Substitutions in a minibinder against SsrA-binding protein

The binder covered a patch of strands, loops and helix on SsrA-binding protein from the Patescibacteria group, where hydrophobic side chains and exposed backbone lay among charged residues. All structures and binding outcomes described here were computed predictions, not measurements.

Target sequence: MRIENKRAKFDYEVAETFEAGLILTGGEVKSIKAGQVNLTGARIIEKNGRLFVVGMSVPRYQFATDSEYDPGRIRELLFHKKEVTSILSKKQAHGLTLVALSAYNKGDLIKLEIGLVRGKKKYEKREQMKKRDEELALARRLKK

Starting binder, 70 residues: DLEDFLNQFEGDDFEIDAYTAEEFRQLFIARGLSPEAERLFAELREALDRGDEARARRLMRRLMRMARQQ

Co-folded model of the target and the binder:
Amino acid sequence: MRIENKRAKFDYEVAETFEAGLILTGGEVKSIKAGQVNLTGARIIEKNGRLFVVGMSVPRYQFATDSEYDPGRIRELLFHKKEVTSILSKKQAHGLTLVALSAYNKGDLIKLEIGLVRGKKKYEKREQMKKRDEELALARRLKK
Amino acid sequence: DLEDFLNQFEGDDFEIDAYTAEEFRQLFIARGLSPEAERLFAELREALDRGDEARARRLMRRLMRMARQQ
């Protein structure tokens, strides 16, 4: 299973990626493994040398008993020793932005792909839109 | 594999971080996470956050014993 942040991949050029862990409940793990996760509009913030994802939506697992569940709760991103410092140093040195690119299984484990990215140039977005429009036009023709 | 995961923590002076601790917790969830195990994982995170390596290792060993008993 892999769920992509399509909006982020449209808006940004990816310079480097990193693998993050997430503190998840059993219900959240089940929801994400079923593909029930939305990364659209997710942001990454830094506080006191730690990284968090905001706006990552994980719907309540259908059979969960937790009545006070927040699908959009802030979740800390977990990295190996010194990785956060390295990521933040690269971000600052190159004027990059951190985004959440995908959520995926690594065996039985849930991971989040984090990217150091920069905004795409206007002409790059136009070329990408043209290609998408051509693919949609072709798809409509093949539907006949 | 839980057994392959646990083998990396042999000896008295292994190191552990929050990333690896959460991997262990997710594997533990698949086998049934008891309230006691939940409390110990919370204590493990607190020990890691304050750099208390000796306590983190003790908590990790206790969690490993619990995991192998299931």
């Amino acid at each position: 299973m892999r769920i992509e942040n399509k909006r982020a991949k449209f808006d940004y050029e990816v310079a480097e990626t990193f693998e993050a862990g997430l503190i998840l409940t059993g219900g959240e793990v089940k929801s994400i493994k079923a593909g029930q996760v939305n990364l659209t509009g997710a942001r990454i913030i830094e506080k006191n040398g730690r990284l968090f994802v905001v706006g990552m939506s994980v719907p309540r697992y259908q059979f969960a008993t937790d009545s006070e569940y927040d699908p959009g709760r802030i979740r800390e991103l977990l990295f190996h020793k010194k990785e956060v410092t390295s990521i933040l140093s690269k971000k600052q040195a190159h004027g990059l932005t951190l985004v959440a690119l995908s959520a995926y299984n690594k065996g039985d484990l849930i991971k989040l792909e984090i990217g150091l990215v920069r905004g795409k140039k206007k002409y790059e977005k136009r070329e990408q839109m043209k290609k998408r429009d051509e693919e949609l036009a072709l798809a409509r023709r093949l539907k006949k | 594999d839980l057994e392959d995961f646990l083998n990396q923590f042999e000896g008295d002076d292994f190191e552990i971080d929050a990333y690896t601790a959460e991997e262990f917790r997710q594997l533990f969830i698949a086998r049934g996470l008891s309230p006691e195990a939940e409390r110990l994982f919370a204590e493990l995170r607190e020990a890691l956050d304050r750099g208390d390596e000796a306590r983190a290792r003790r908590l990790m060993r206790r969690l490993m014993r619990m995991a192998r008993q299931q």

At the start, the binder's second helix made most of the contacts, while R45 and D49 on its third helix formed salt bridges with target E76 and R50. Each mutant was built on the best design so far, the incumbent, and compared with it.

When E23R+R45E was applied, predicted binding weakened sharply. Binder E23 had paired with target K111, and binder R45 with target E76. Reversing both charges plausibly turned these attractions into repulsions, but the mutant could not be placed reliably, and neither substitution could be blamed alone.

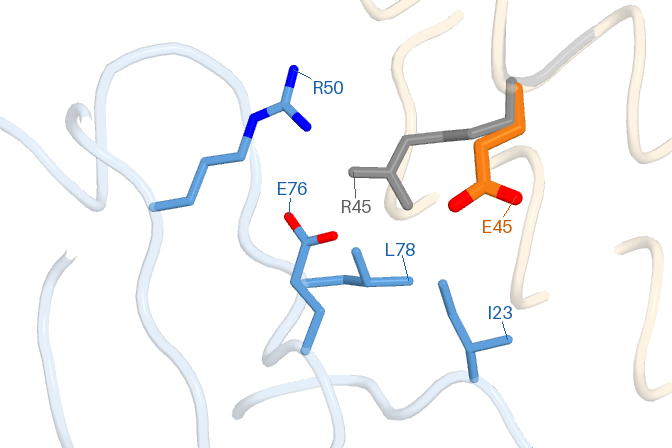
R45E, with the mutant overlaid on the earlier pose, showing the old side chain in gray, the new in orange, and target I23, R50, E76 and L78 in blue. These views use one predicted model apiece and draw its polar contacts as dashes; the text counts only contacts that most of the models share.

Given L27N, the mutant was expected to fall short of the incumbent. Binder L27, on the second helix, had rested against target L109, whereas asparagine found no lasting partner. Binder E22 also lost its hydrogen bond to the backbone of target L24. A polar amide seemed a poor match for a hydrophobic neighbour.

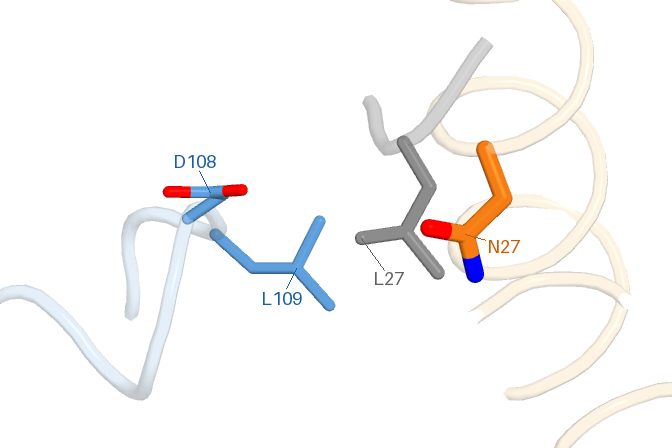
L27N beside target D108 and L109.

With A42G, the modelled binder held the target about as firmly. Neither residue at this third-helix position made steady contact with the target, and the alanine stayed.

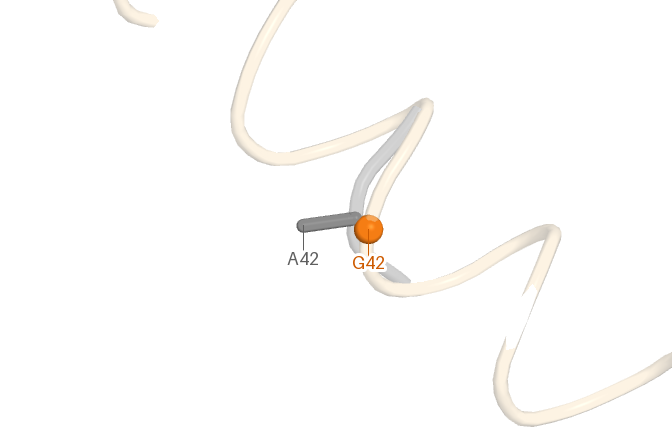
A42G, with no target residue near enough to draw.

The Y19D+R25F mutant was predicted to perform far worse than the incumbent, and its placement was uncertain. Binder Y19 had hydrogen-bonded to target E19 and K111 while lying against A20, G21, L78, F79 and H80. Binder R25 had donated a hydrogen bond to the backbone of target L24. Aspartate probably covered too little surface and repelled target E19, and phenylalanine could not donate that bond, though their separate costs were unknown.

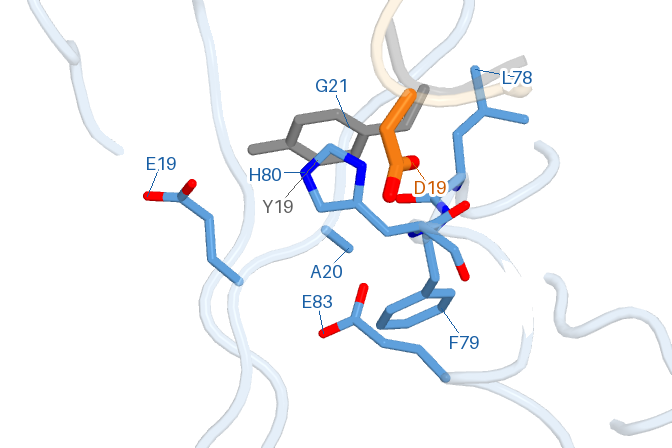
Y19D overlaid on the earlier pose, with target E19, A20, G21, L78, F79, H80 and E83.

The computed effect of Y19H+R45M was reduced engagement, with no dependable bound arrangement. The shorter histidine may have missed the tyrosine's polar partners, and methionine could not keep the salt bridge to target E76.

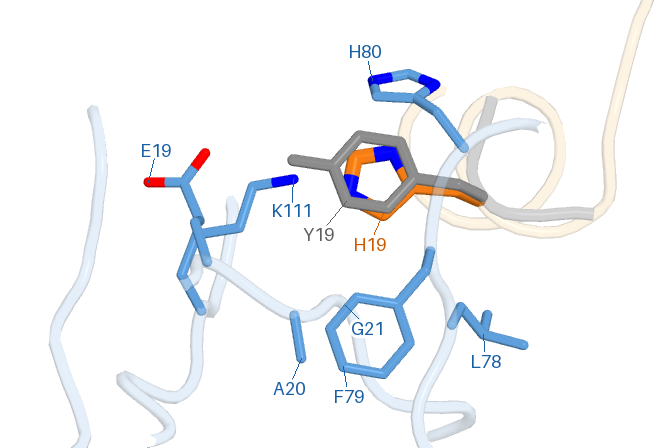
Y19H among target E19, A20, G21, L78, F79, H80 and K111.

When A18L+D49A was applied, predicted binding remained about the same. Binder L18, like the alanine, only grazed target L78. Binder A49 gave up the salt bridge to target R50, while binder R45 left target E76 and R50 to lie against I23. These third-helix salt bridges therefore looked dispensable. The starting design remained the incumbent.

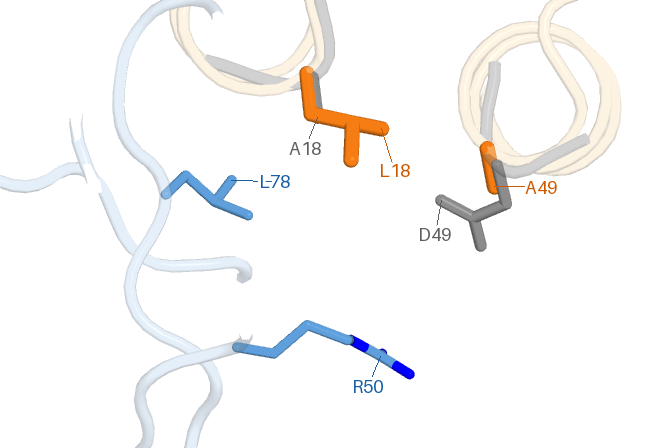
A18L+D49A with target R50 and L78.

Given A18I+Y19L, the mutant was expected to surpass the incumbent, and it took its place. Binder I18 now packed against target L78. Binder L19 kept target L78, F79 and H80 but lost the tyrosine's hydrogen bonds and its contact with A20 and G21. Binder D17 lost its bond to target H80, and binder R45 again traded its charged neighbours for target I23. Better hydrophobic packing around target L78 may have outweighed the polar losses, though neither substitution was tested alone.

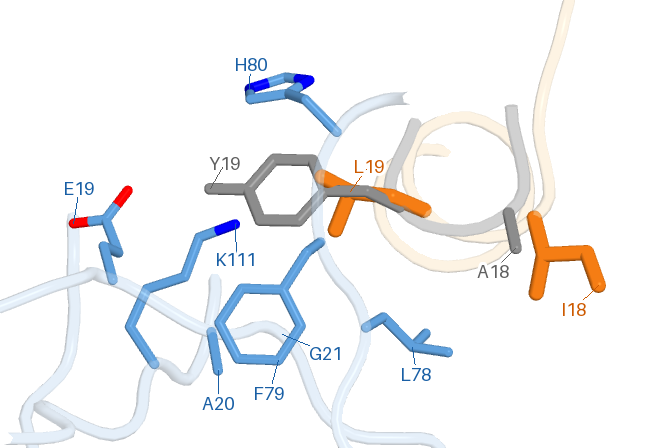
A18I+Y19L among target E19, A20, G21, L78, F79, H80 and K111.

With T20Y, the modelled binder held the target far less firmly. Binder T20, on the second helix, had made no steady contact. The tyrosine reached target H80, while binder R45 lost target I23. These small changes did not explain so large a drop.

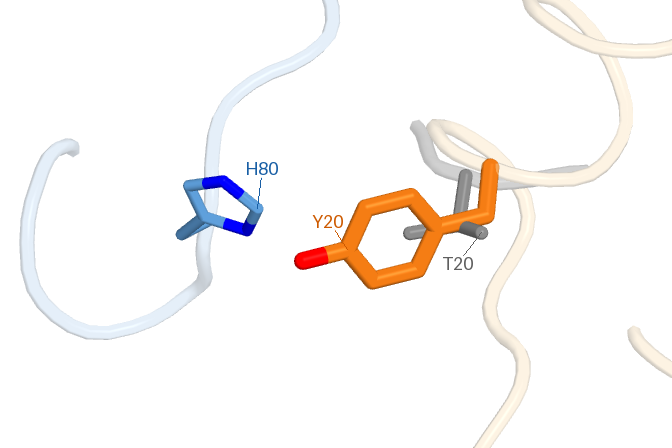
T20Y beside target H80.

Against the target, E23N+R25T performed far worse than the incumbent in the prediction, which yielded no trustworthy placement. Neutral asparagine could not replace the salt bridge from binder E23 to target K111, and threonine was probably too short to reach the backbone of target L24. Either loss could have mattered.

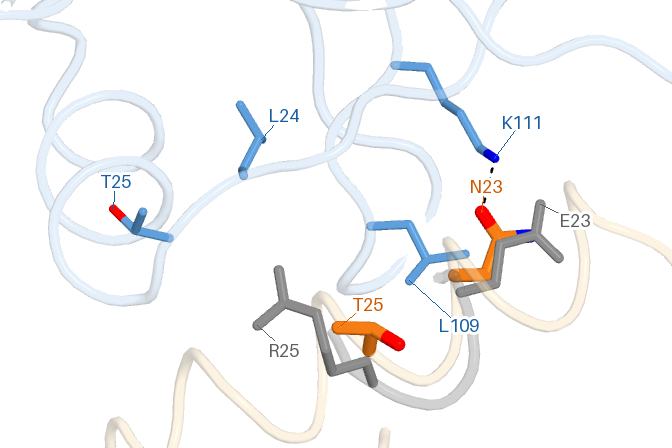
E23N+R25T with target L24, T25, L109 and K111.

E22W left computed engagement comparable to the incumbent's and was not kept. On the second helix, tryptophan preserved the glutamate's packing against target I23 and L78 but lost target L22 and the backbone bond to L24. Binder Q26 gained contact with target L109 and lost its bond to the backbone of target L22. Burying a large ring may have roughly repaid the lost hydrogen bonds.

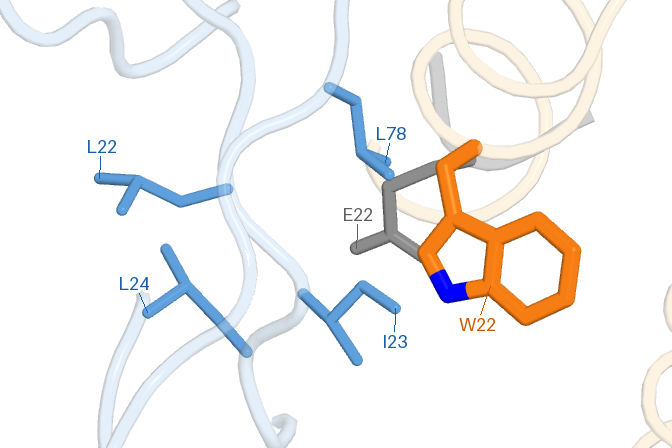
E22W with target L22, I23, L24 and L78.

When L19Y+R39Q was applied, predicted binding weakened. Binder Y19 recovered its hydrogen bonds to target E19 and K111, and binder D17 its bond to target H80, although binder Q26 lost target V29. Binder position 39, on the third helix, had no steady partner before or after. The contacts did not account for the decline, which could have come from either substitution.

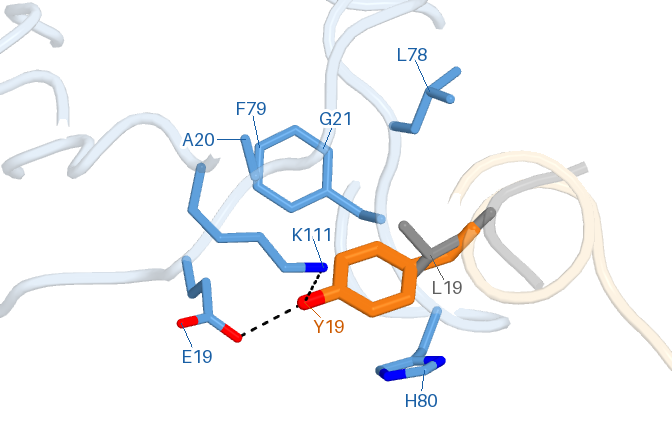
L19Y among target E19, A20, G21, L78, F79, H80 and K111.

Given L19Y+E22W, the mutant was expected to bind better, and it became the incumbent. Binder Y19 again bonded to target E19 and K111, binder W22 covered target I23 and L78, and binder D17 bonded to and packed against target H80. Since E22W alone had been neutral, tyrosine appeared preferable to leucine when W22 was present. The two rings, about a helical turn apart, may have fitted this surface best together.

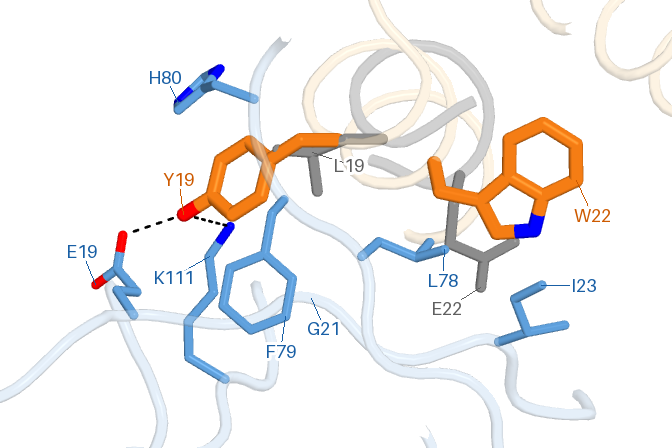
L19Y+E22W with target E19, G21, I23, L78, F79, H80 and K111.

With D1N+E23V, the binder was predicted to hold the target much less firmly. Binder D1, at the chain's tip, had only brushed target D108, and asparagine made no lasting contact. Binder V23 lost the salt bridge to target K111 and scarcely reached L109. Binder Y19 also lost target A20, G21 and L78, while binder W22 gained target G21 and L22. Removal of the glutamate seemed the likelier cause, but was not isolated.

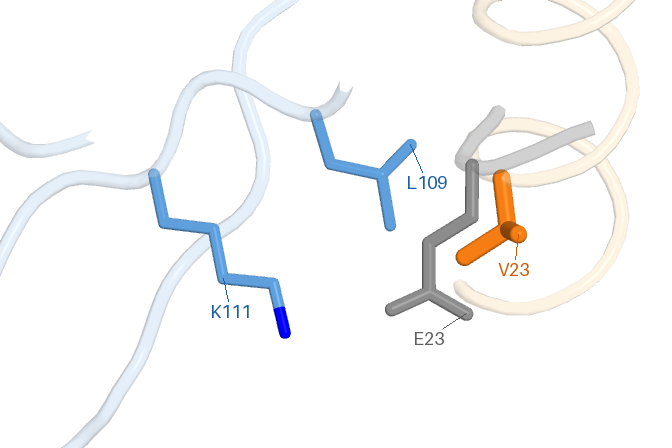
E23V beside target L109 and K111.

The A30L mutant was predicted to outperform the incumbent and replaced it. Binder A30, far along the second helix, had lacked a steady partner, whereas leucine reached V29 and K30 on the target's helix. Nearby, binder Q26, L27 and I29 gained contact with target V29, D108 and T25, respectively. The longer hydrophobic side chain apparently seated this end of the helix more closely.

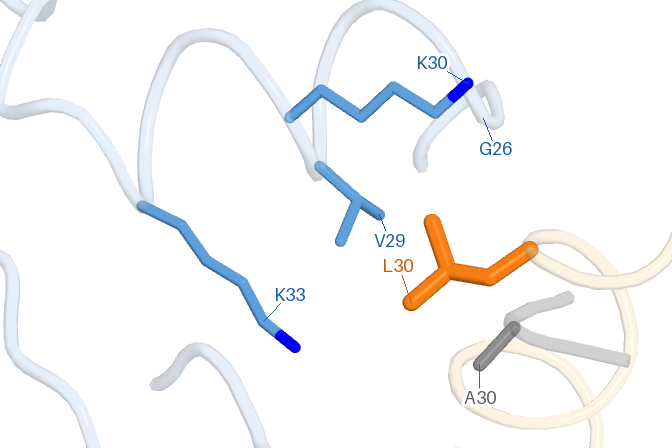
A30L with target G26, V29, K30 and K33.

The computed effect of E23K+E53M was greatly reduced engagement. Binder K23 still touched target L109 but replaced the salt bridge to target K111 with a like charge. Binder M53, on the fourth helix, lost the glutamate's salt bridge to target K81. Hydrogen bonds from binder D17 to target H80 and from binder Y19 to target E19 also disappeared. The result suggested that at least one of these target lysines needed an acidic partner.

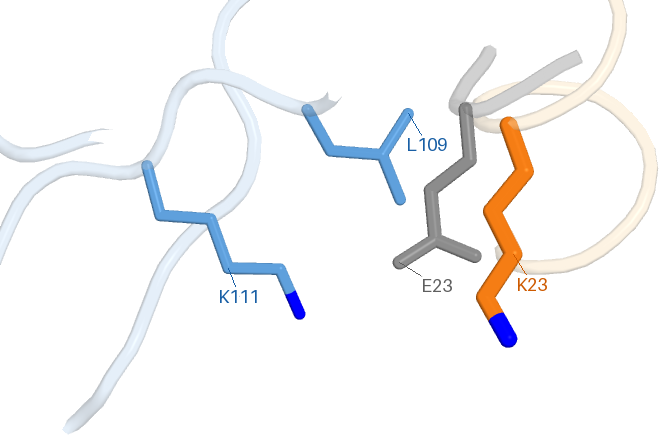
E23K beside target L109 and K111.

When Y19W+L27V was applied, predicted binding fell steeply. Binder W19 lay against target E19, A20, L78, F79 and H80 without the tyrosine's hydrogen bonds, and binder D17 lost target H80. Binder V27 barely reached target L109, where leucine had packed against both it and D108. Too much bulk at one position, too little reach at the other, or both, could have been responsible.

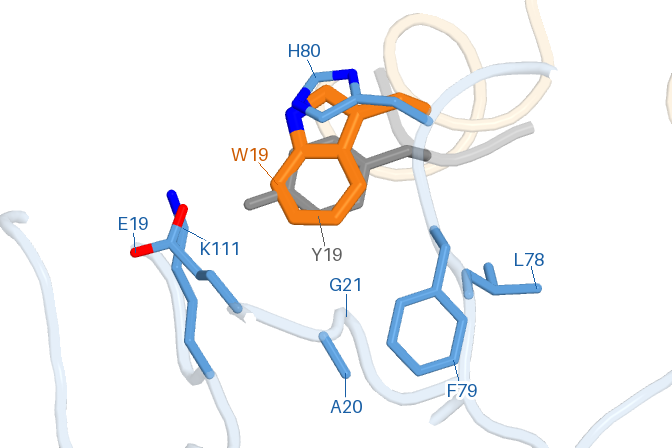
Y19W among target E19, A20, G21, L78, F79, H80 and K111.

The best design carried A18I+E22W+A30L, with its original Y19 restored. It was predicted to bind far better than the start, through a confidently modelled interface.

Final binder: DLEDFLNQFEGDDFEIDIYTAWEFRQLFILRGLSPEAERLFAELREALDRGDEARARRLMRRLMRMARQQ

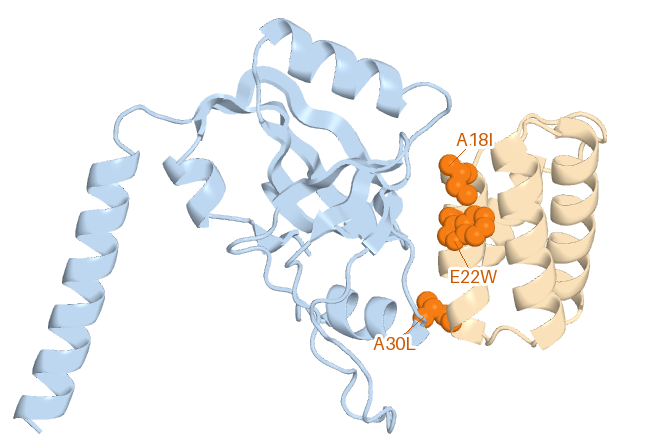
The whole final complex, with the target pale blue, the binder pale orange, and side chains that differ from the start as orange spheres.

For this target, the predictions favored a binder whose second helix laid hydrophobic side chains along the site: I18 against target L78, W22 against target I23 and L78, L27 against target L109, and L30 against target V29 and K30. Of the gains, only that from L30 came through a lone substitution. At binder position 19, leucine served alongside I18, but tyrosine paired with W22 did better, combining packing with hydrogen bonds to target E19 and K111.

The predictions also favored keeping binder E23 opposite target K111, since every mutant that replaced it fared far worse, although each carried a second substitution. Binder R25 and Q26 supplied hydrogen bonds to the target's backbone and binder E53 paired with target K81, while the third-helix salt bridges seemed less important. The clearest things to avoid were a small polar residue at binder position 27 and a bulky ring at 20. With less certainty, the predictions also disfavored aspartate, histidine or tryptophan at 19, valine at 27, and the loss of arginine at 25.